The starting design is an antibody Fv that meets its target, a BrnT family toxin from Alphaproteobacteria, mainly through CDR-H3 and CDR-L2. All structures and binding effects here are computed predictions, not experimental findings.

Target: MFSYDDDKREQTLRKHGIDFLDAAEVFASEHLLLPARSEIEQRQIAIGYVEGIAIAVVFTIRDDSIRIITARRARKNEREAYHTHVAQRDAENEKPN

Starting design: VH: EVQLVESGAEVKKPGSSVKVSCKASGGLLVHRPYSWVRQAPGQGLEWMGGIDPKNGETNYAQKFQGRVTITADRSTSTVYMELSGLRSEDTAVYYCARSTVIKGDNGPKLWGRGTLVTVSS VL: QSVLTQPPSASGTPGQRVTISCSGSSSNSDDFNVYWYQQLPGTAPKLLIYRNDEPISGVPDRFSGSKSGTSASLAISGLRSEDEADYYCATWDKSLKVNVFGGGTKLTVL

Co-folded model of the target and the binder:
Amino acid sequence: MFSYDDDKREQTLRKHGIDFLDAAEVFASEHLLLPARSEIEQRQIAIGYVEGIAIAVVFTIRDDSIRIITARRARKNEREAYHTHVAQRDAENEKPN
Amino acid sequence: EVQLVESGAEVKKPGSSVKVSCKASGGLLVHRPYSWVRQAPGQGLEWMGGIDPKNGETNYAQKFQGRVTITADRSTSTVYMELSGLRSEDTAVYYCARSTVIKGDNGPKLWGRGTLVTVSS
Amino acid sequence: QSVLTQPPSASGTPGQRVTISCSGSSSNSDDFNVYWYQQLPGTAPKLLIYRNDEPISGVPDRFSGSKSGTSASLAISGLRSEDEADYYCATWDKSLKVNVFGGGTKLTVL
């Protein structure tokens, strides 16, 4: 389960064209976690693919659940980091033992 | 996983109308823009129009304005395209398609297999 | 309404790099964003490149897109026989709220 602010959901949809309900799908599949800067709370960025498009979801953990803060298209360097992450994981999984 | 399933092939007489349906399957609601695109035999892709099922807003290519009507039924997750005044040059494969997860540009991403409409006397 | 112009055909041999151009004639360059589709024989089109240069997940690295002003290009490096297909560019015209396809380019792999 996840939560969000309704006004932020509408703002993000207007600004970036991404609905938080669609963005939440990034957590259901392989994703890369990156740190995000915030003075108020600890935030992270999840980079992953939703229906073939790379999405960056800014979130925090609040009361042991995911709270989505905003979402946007992933930047080129973030897509590259994602693919490096997947390639390293696949190489680790192919090792014997 | 969402699939788009168009209605079956049809043979029509000149001057009649055709209404093609496109049903979204896989449990997802019709909440993003849909488009209809056709392709005559040996020809390129031709965008006909689209609809945003959330608010019913439609947009049509100028060539089809007045002949095409696109509607959506959110309760059945189905989008329809009706083309009137059929002529032989309307013989084509008709595709429905859904936009990307990014709203605001409504270019096709997820395509149906297409349905053939043949107009012959 | 926007018009997109593509060469009607292109060709290459296996291993070569081929480019397919797409030129807008009346688009605002700041809002000119191009999508690239591959259509294999007998199949529905498949989106390859989203908004000029972003590959869709699962598209091989040898496919790339670029844009300069109101011109866009699809590049296919390391050409393979399975790349033989029709390729379409498209753009969303925000002012008219319509999608426009180019005429398509038939790519032959010799």

Binder residues are marked HC (heavy chain) or LC (light chain) and numbered sequentially along each chain; unmarked residues are the target's. In CDR-H3, HC Val101 and HC Ile102 cover a hydrophobic patch of target Ile18, Val50 and Ile53, while HC Arg32 and HC Arg98 pair with Glu51. Framework residue LC Tyr50 lies against Ile53 and Arg73, and LC Glu54 forms salt bridges with Arg73 and Arg79. Each mutant is compared with its parent, the best design up to that point.

With HC His31 to Arg and HC Gly104 to Glu, predicted binding surpasses the parent's. In CDR-H1, the histidine grazes target Asp22, whereas the arginine grazes Arg9 and Asp19. The new CDR-H3 glutamate brushes Lys15, His16 and Gly17. A positive charge may suit the nearby aspartates, but such faint contacts explain little. Both substitutions carry forward.

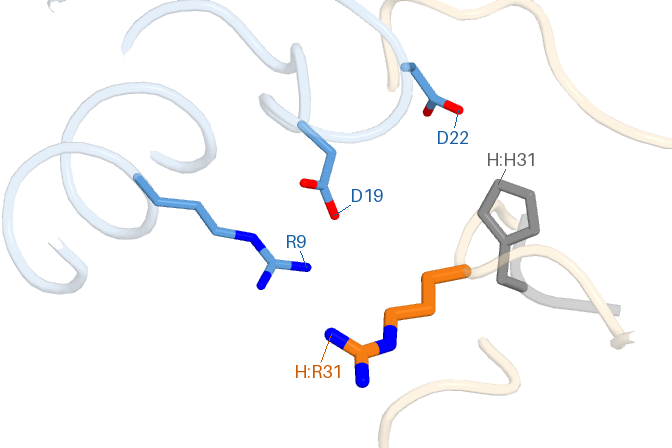
HC His31 to Arg near target Arg9, Asp19 and Asp22, with the old side chain gray, the new one orange and target residues blue. In every panel, a dashed line is a polar contact in that particular model; some don't hold up in repeat predictions, and the text doesn't count them.

LC Tyr50 to Asp and LC Glu54 to Thr, placed in the parent, shift predicted binding very unfavorably. No reliable pose emerges, so new contacts are unknown. Removing the ring from target Ile53 and the carboxylate from Arg73 and Arg79 could each be costly.

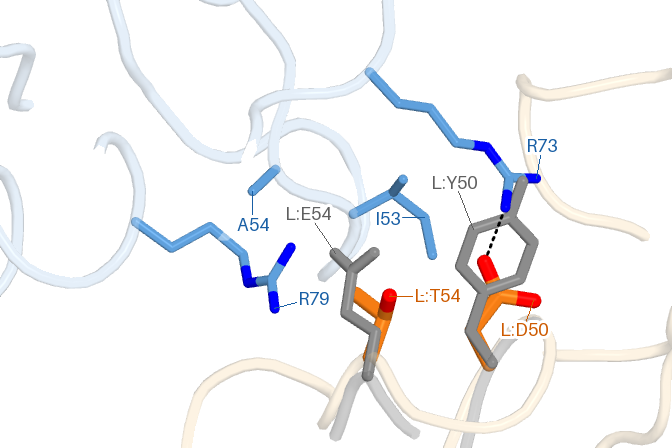
LC Glu54 to Thr and LC Tyr50 to Asp, with target Ile53, Ala54, Arg73 and Arg79.

HC Thr100 to Ile with LC Glu54 to Gln is a strongly affinity-reducing change in the model. Again the pose is uncertain. Glutamine keeps glutamate's length but cannot form its salt bridges, while isoleucine adds bulk where the threonine rests on target Ile53.

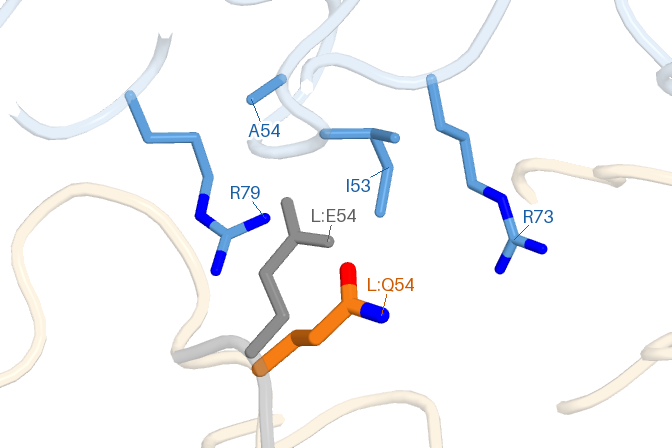
LC Glu54 to Gln, with target Ile53, Ala54, Arg73 and Arg79.

Predicted binding by the HC Lys54 to Thr, LC Arg51 to Ile mutant resembles the parent's. The isoleucine still lies against target Arg73, without the like charge, but the threonine in CDR-H2 gives up a salt bridge to Glu10. Elsewhere, HC Arg31 pairs with Asp19 and LC Tyr50 leaves Arg73. Gains and losses may cancel, and the parent stays.

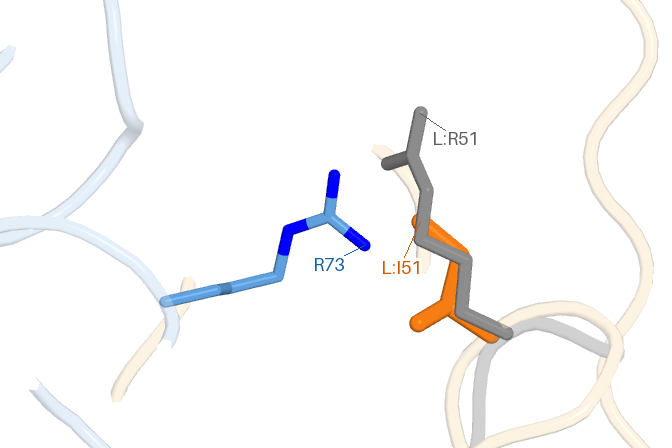
LC Arg51 to Ile beside target Arg73.

HC Arg32 to Tyr and HC Ile102 to Leu shift modelled binding unfavorably. The leucine meets the same target residues as the isoleucine: Ile18, Ile53 and Arg73. The tyrosine trades salt bridges with Asp22 and Glu51 for a hydrogen bond to Asp22, making the lost charge the likelier cause.

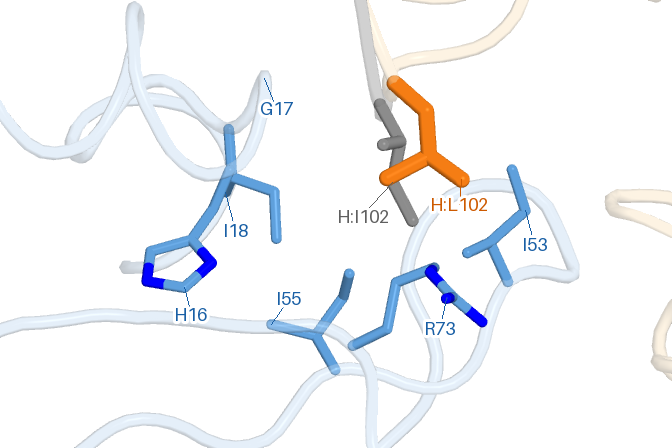
HC Ile102 to Leu among target His16, Gly17, Ile18, Ile53, Ile55 and Arg73.

LC Tyr50 to Arg with LC Arg51 to Ala is predicted to reduce affinity sharply. The model finds no dependable pose. Both original residues lean on target Arg73; the mutant presumably loses that support and puts a repelling charge where the ring was.

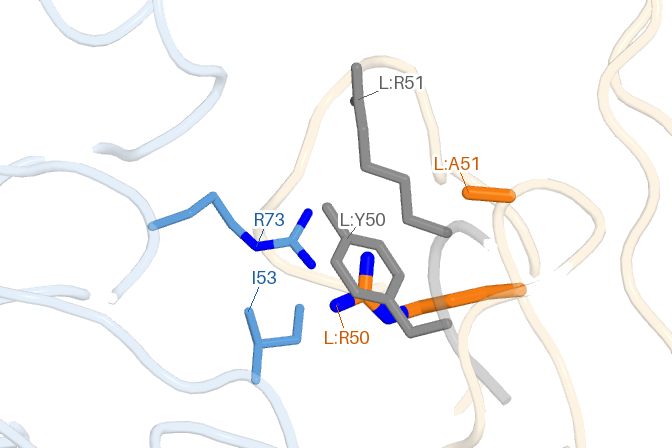
LC Tyr50 to Arg and LC Arg51 to Ala, with target Ile53 and Arg73.

With HC Glu104 to Gly and HC Lys109 to Arg, computed binding exceeds the parent's. The restored glycine makes no lasting contact. In the same loop, the lysine only skims target Glu51, but the arginine hydrogen-bonds to its backbone. That bond plausibly helps, although the HC Lys54 salt bridge to Glu10 and the LC Glu54 bridge to Arg79 lapse. This mutant becomes the parent.

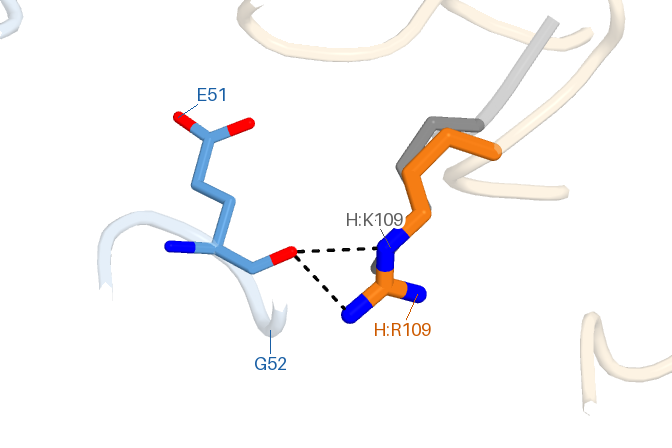
HC Lys109 to Arg beside target Glu51 and Gly52.

LC Arg51 to Lys and LC Ser57 to Pro move predicted binding far in the unfavorable direction. The lysine keeps a like charge near target Arg73 but no longer rests on it. Proline, which has no amide hydrogen, still touches Tyr49 and Gly52 but loses the serine's backbone hydrogen bond to Gly52. LC Ile56 also leaves Gly52, suggesting that CDR-L2 sits less snugly.

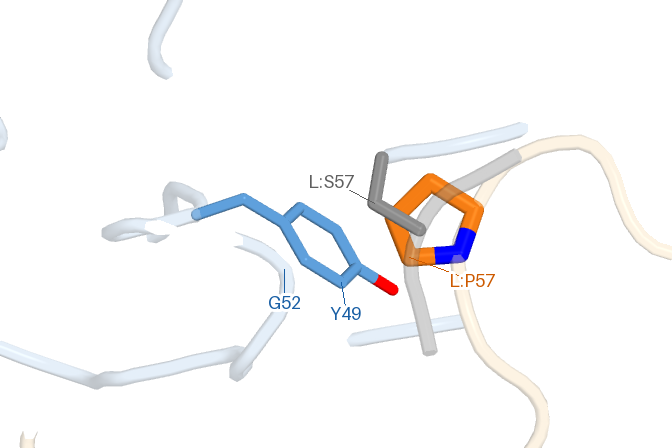
LC Ser57 to Pro, with target Tyr49 and Gly52.

HC Val101 to Glu with LC Pro55 to Phe greatly lowers predicted affinity. No trustworthy pose results. The valine sits against target Val50, Ile53 and Asp22, where a carboxylate would probably be both partly buried and repelled. The proline only grazes Gly52 and Arg79, but replacing it could reshape CDR-L2.

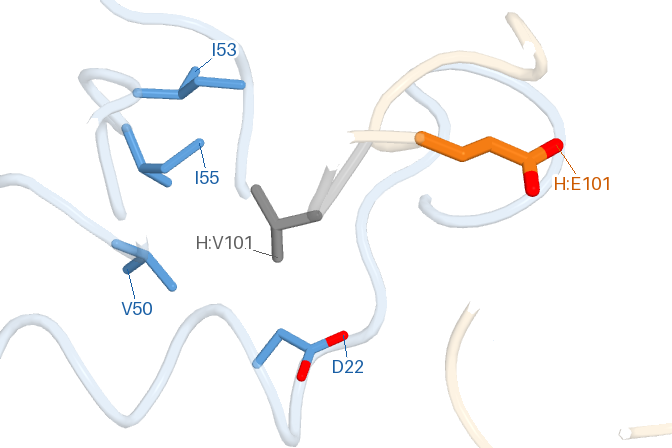
HC Val101 to Glu overlaid on the parent's pose, with target Asp22, Val50, Ile53 and Ile55.

Modelled binding by the HC Pro33 to Tyr, LC Glu54 to Asp mutant surpasses the parent's. The shorter acid gives up a hydrogen bond to the backbone of target Ala54, but keeps the Arg73 salt bridge and regains the one to Arg79. Neither residue at HC 33 makes steady contact, yet nearby HC Arg31 now settles against Asp19 and Asp22, so the tyrosine may act through CDR-H1's shape. Both are kept.

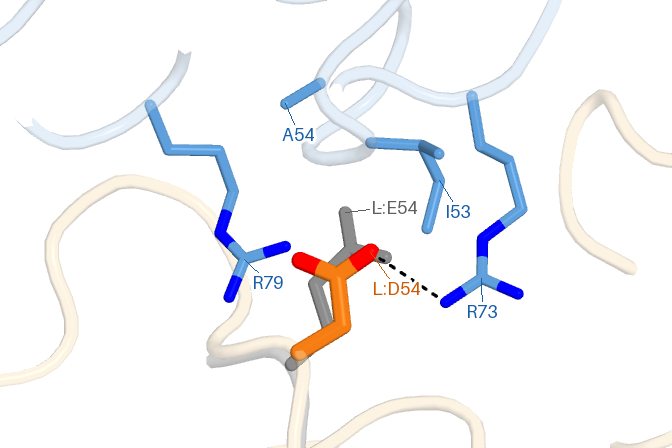
LC Glu54 to Asp, with target Ile53, Ala54, Arg73 and Arg79.

HC Arg32 to Glu and LC Asp54 to Ser shift predicted binding very unfavorably. The glutamate replaces salt bridges to target Asp22 and Glu51 with a like charge beside Asp22. The serine offers only a hydrogen bond to Arg73, instead of bridging Arg73 and Arg79. Charge pairing suffers on both chains, and a new bridge from HC Lys103 to Asp22 evidently cannot compensate.

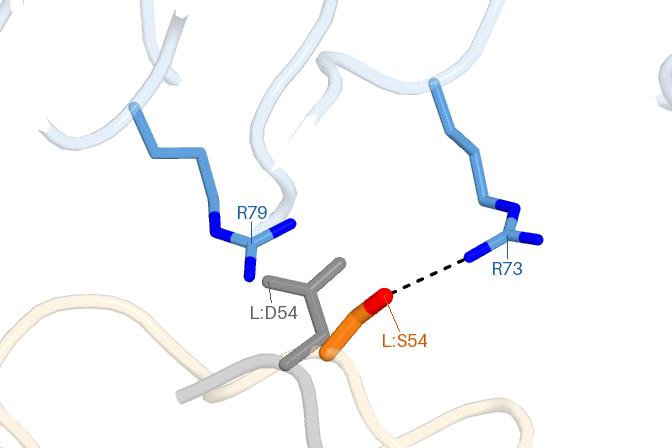
LC Asp54 to Ser, with target Arg73 and Arg79.

HC Thr100 to Ile with LC Ile56 to Gln is an affinity-reducing change in the model. The new isoleucine still rests on target Ile53, and the glutamine keeps contact with Gly52 while adding a hydrogen bond to its backbone. HC Ile102 slips off Arg73, but the contacts do not clearly explain the decline.

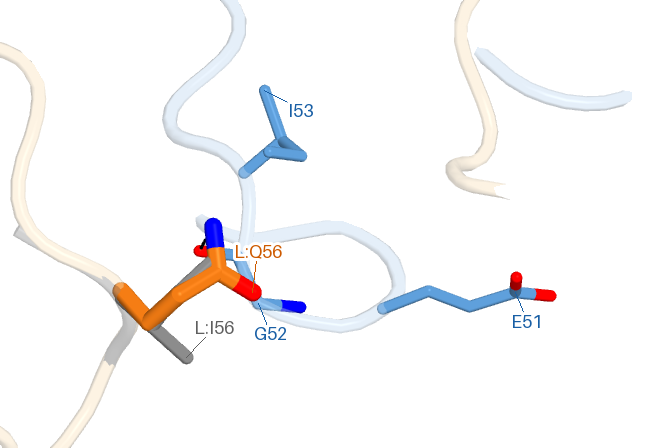
LC Ile56 to Gln, with target Glu51, Gly52 and Ile53.

With HC Arg98 to Leu and LC Tyr50 to Asn, predicted binding trails far behind the parent's. The leucine loses the salt bridge to target Glu51 and finds no other partner. The asparagine still touches Ile53 but not Arg73, probably because it lacks the ring's reach. Either loss could dominate.

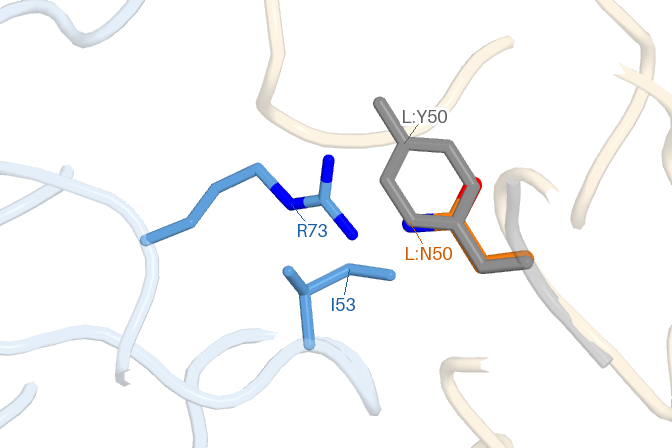
LC Tyr50 to Asn, with target Ile53 and Arg73.

HC Lys103 to Arg and LC Asp54 to Glu leave modelled binding about where it was. The arginine preserves contact with target Leu13 and Gly17, including the backbone hydrogen bond to Gly17. The glutamate still bridges Arg73 and touches Arg79, though without that salt bridge. Charge therefore seems to matter more than length at LC 54. The parent is retained.

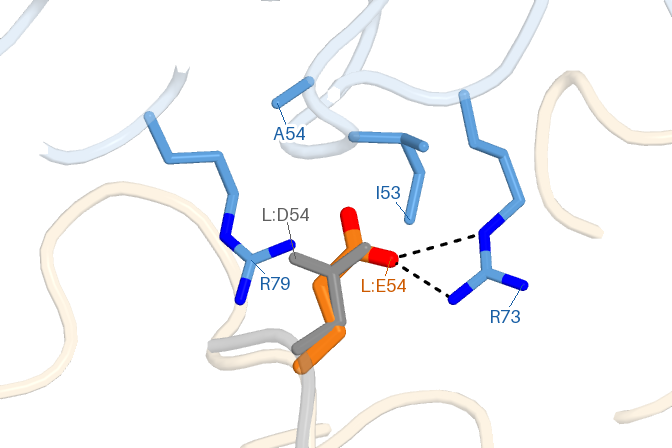
LC Asp54 to Glu, with target Ile53, Ala54, Arg73 and Arg79.

HC Arg98 to Ile with HC Thr100 to Phe is expected to reduce affinity greatly. The salt bridge from HC 98 to target Glu51 disappears again. The phenylalanine hardly reaches Ile53, on which the threonine rests, so its extra bulk appears to buy no useful contact.

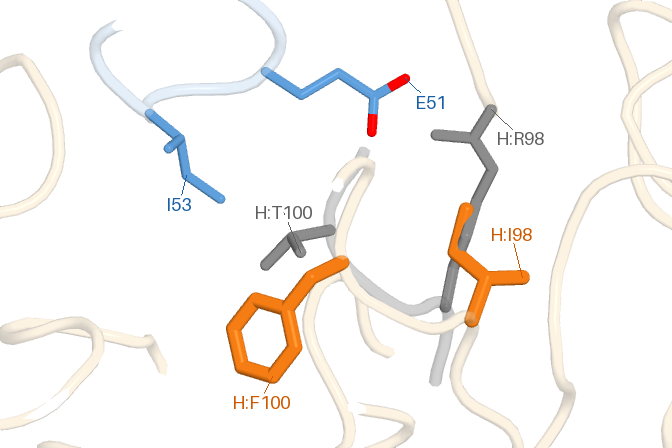
HC Thr100 to Phe and HC Arg98 to Ile, with target Glu51 and Ile53.

The best design overall carries HC His31 to Arg, HC Pro33 to Tyr, HC Lys109 to Arg and LC Glu54 to Asp. Its predicted binding is far better than the starting design's, and its interface is modelled with confidence. HC Arg31 ends up against target Asp19, Leu21 and Asp22, forming a salt bridge with Asp22.

Final design: VH: EVQLVESGAEVKKPGSSVKVSCKASGGLLVRRYYSWVRQAPGQGLEWMGGIDPKNGETNYAQKFQGRVTITADRSTSTVYMELSGLRSEDTAVYYCARSTVIKGDNGPRLWGRGTLVTVSS VL: QSVLTQPPSASGTPGQRVTISCSGSSSNSDDFNVYWYQQLPGTAPKLLIYRNDDPISGVPDRFSGSKSGTSASLAISGLRSEDEADYYCATWDKSLKVNVFGGGTKLTVL

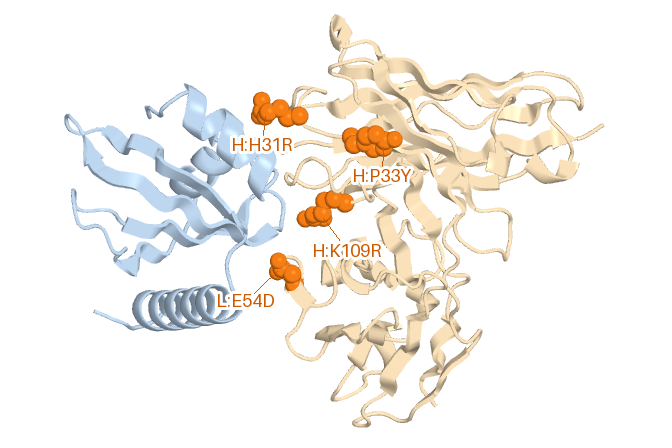
The final complex, with the target pale blue, the binder pale orange and side chains that differ from the start as orange spheres.

Every substitution was tried in a pair, so individual roles remain inferences. The predictions favor matched charges around a hydrophobic center: arginines at HC 31, 32, 98 and 109 facing target Asp22 and Glu51, and an acid, Asp or Glu, at LC 54 facing Arg73 and Arg79. Between them, they favor aliphatic side chains at HC 101 and 102, a compact threonine at HC 100 and tyrosine at LC 50, all around target Ile53. At the edges, they favor keeping the backbone hydrogen bonds from HC 103 (Lys or Arg) to Gly17 and from LC Ser57 to Gly52, along with LC Ile56. They argue against neutralizing or reversing the charges at HC 32, HC 98 and LC 54, and against an acid at HC 101, added bulk at HC 100, loss of the LC 50 ring or proline at LC 57.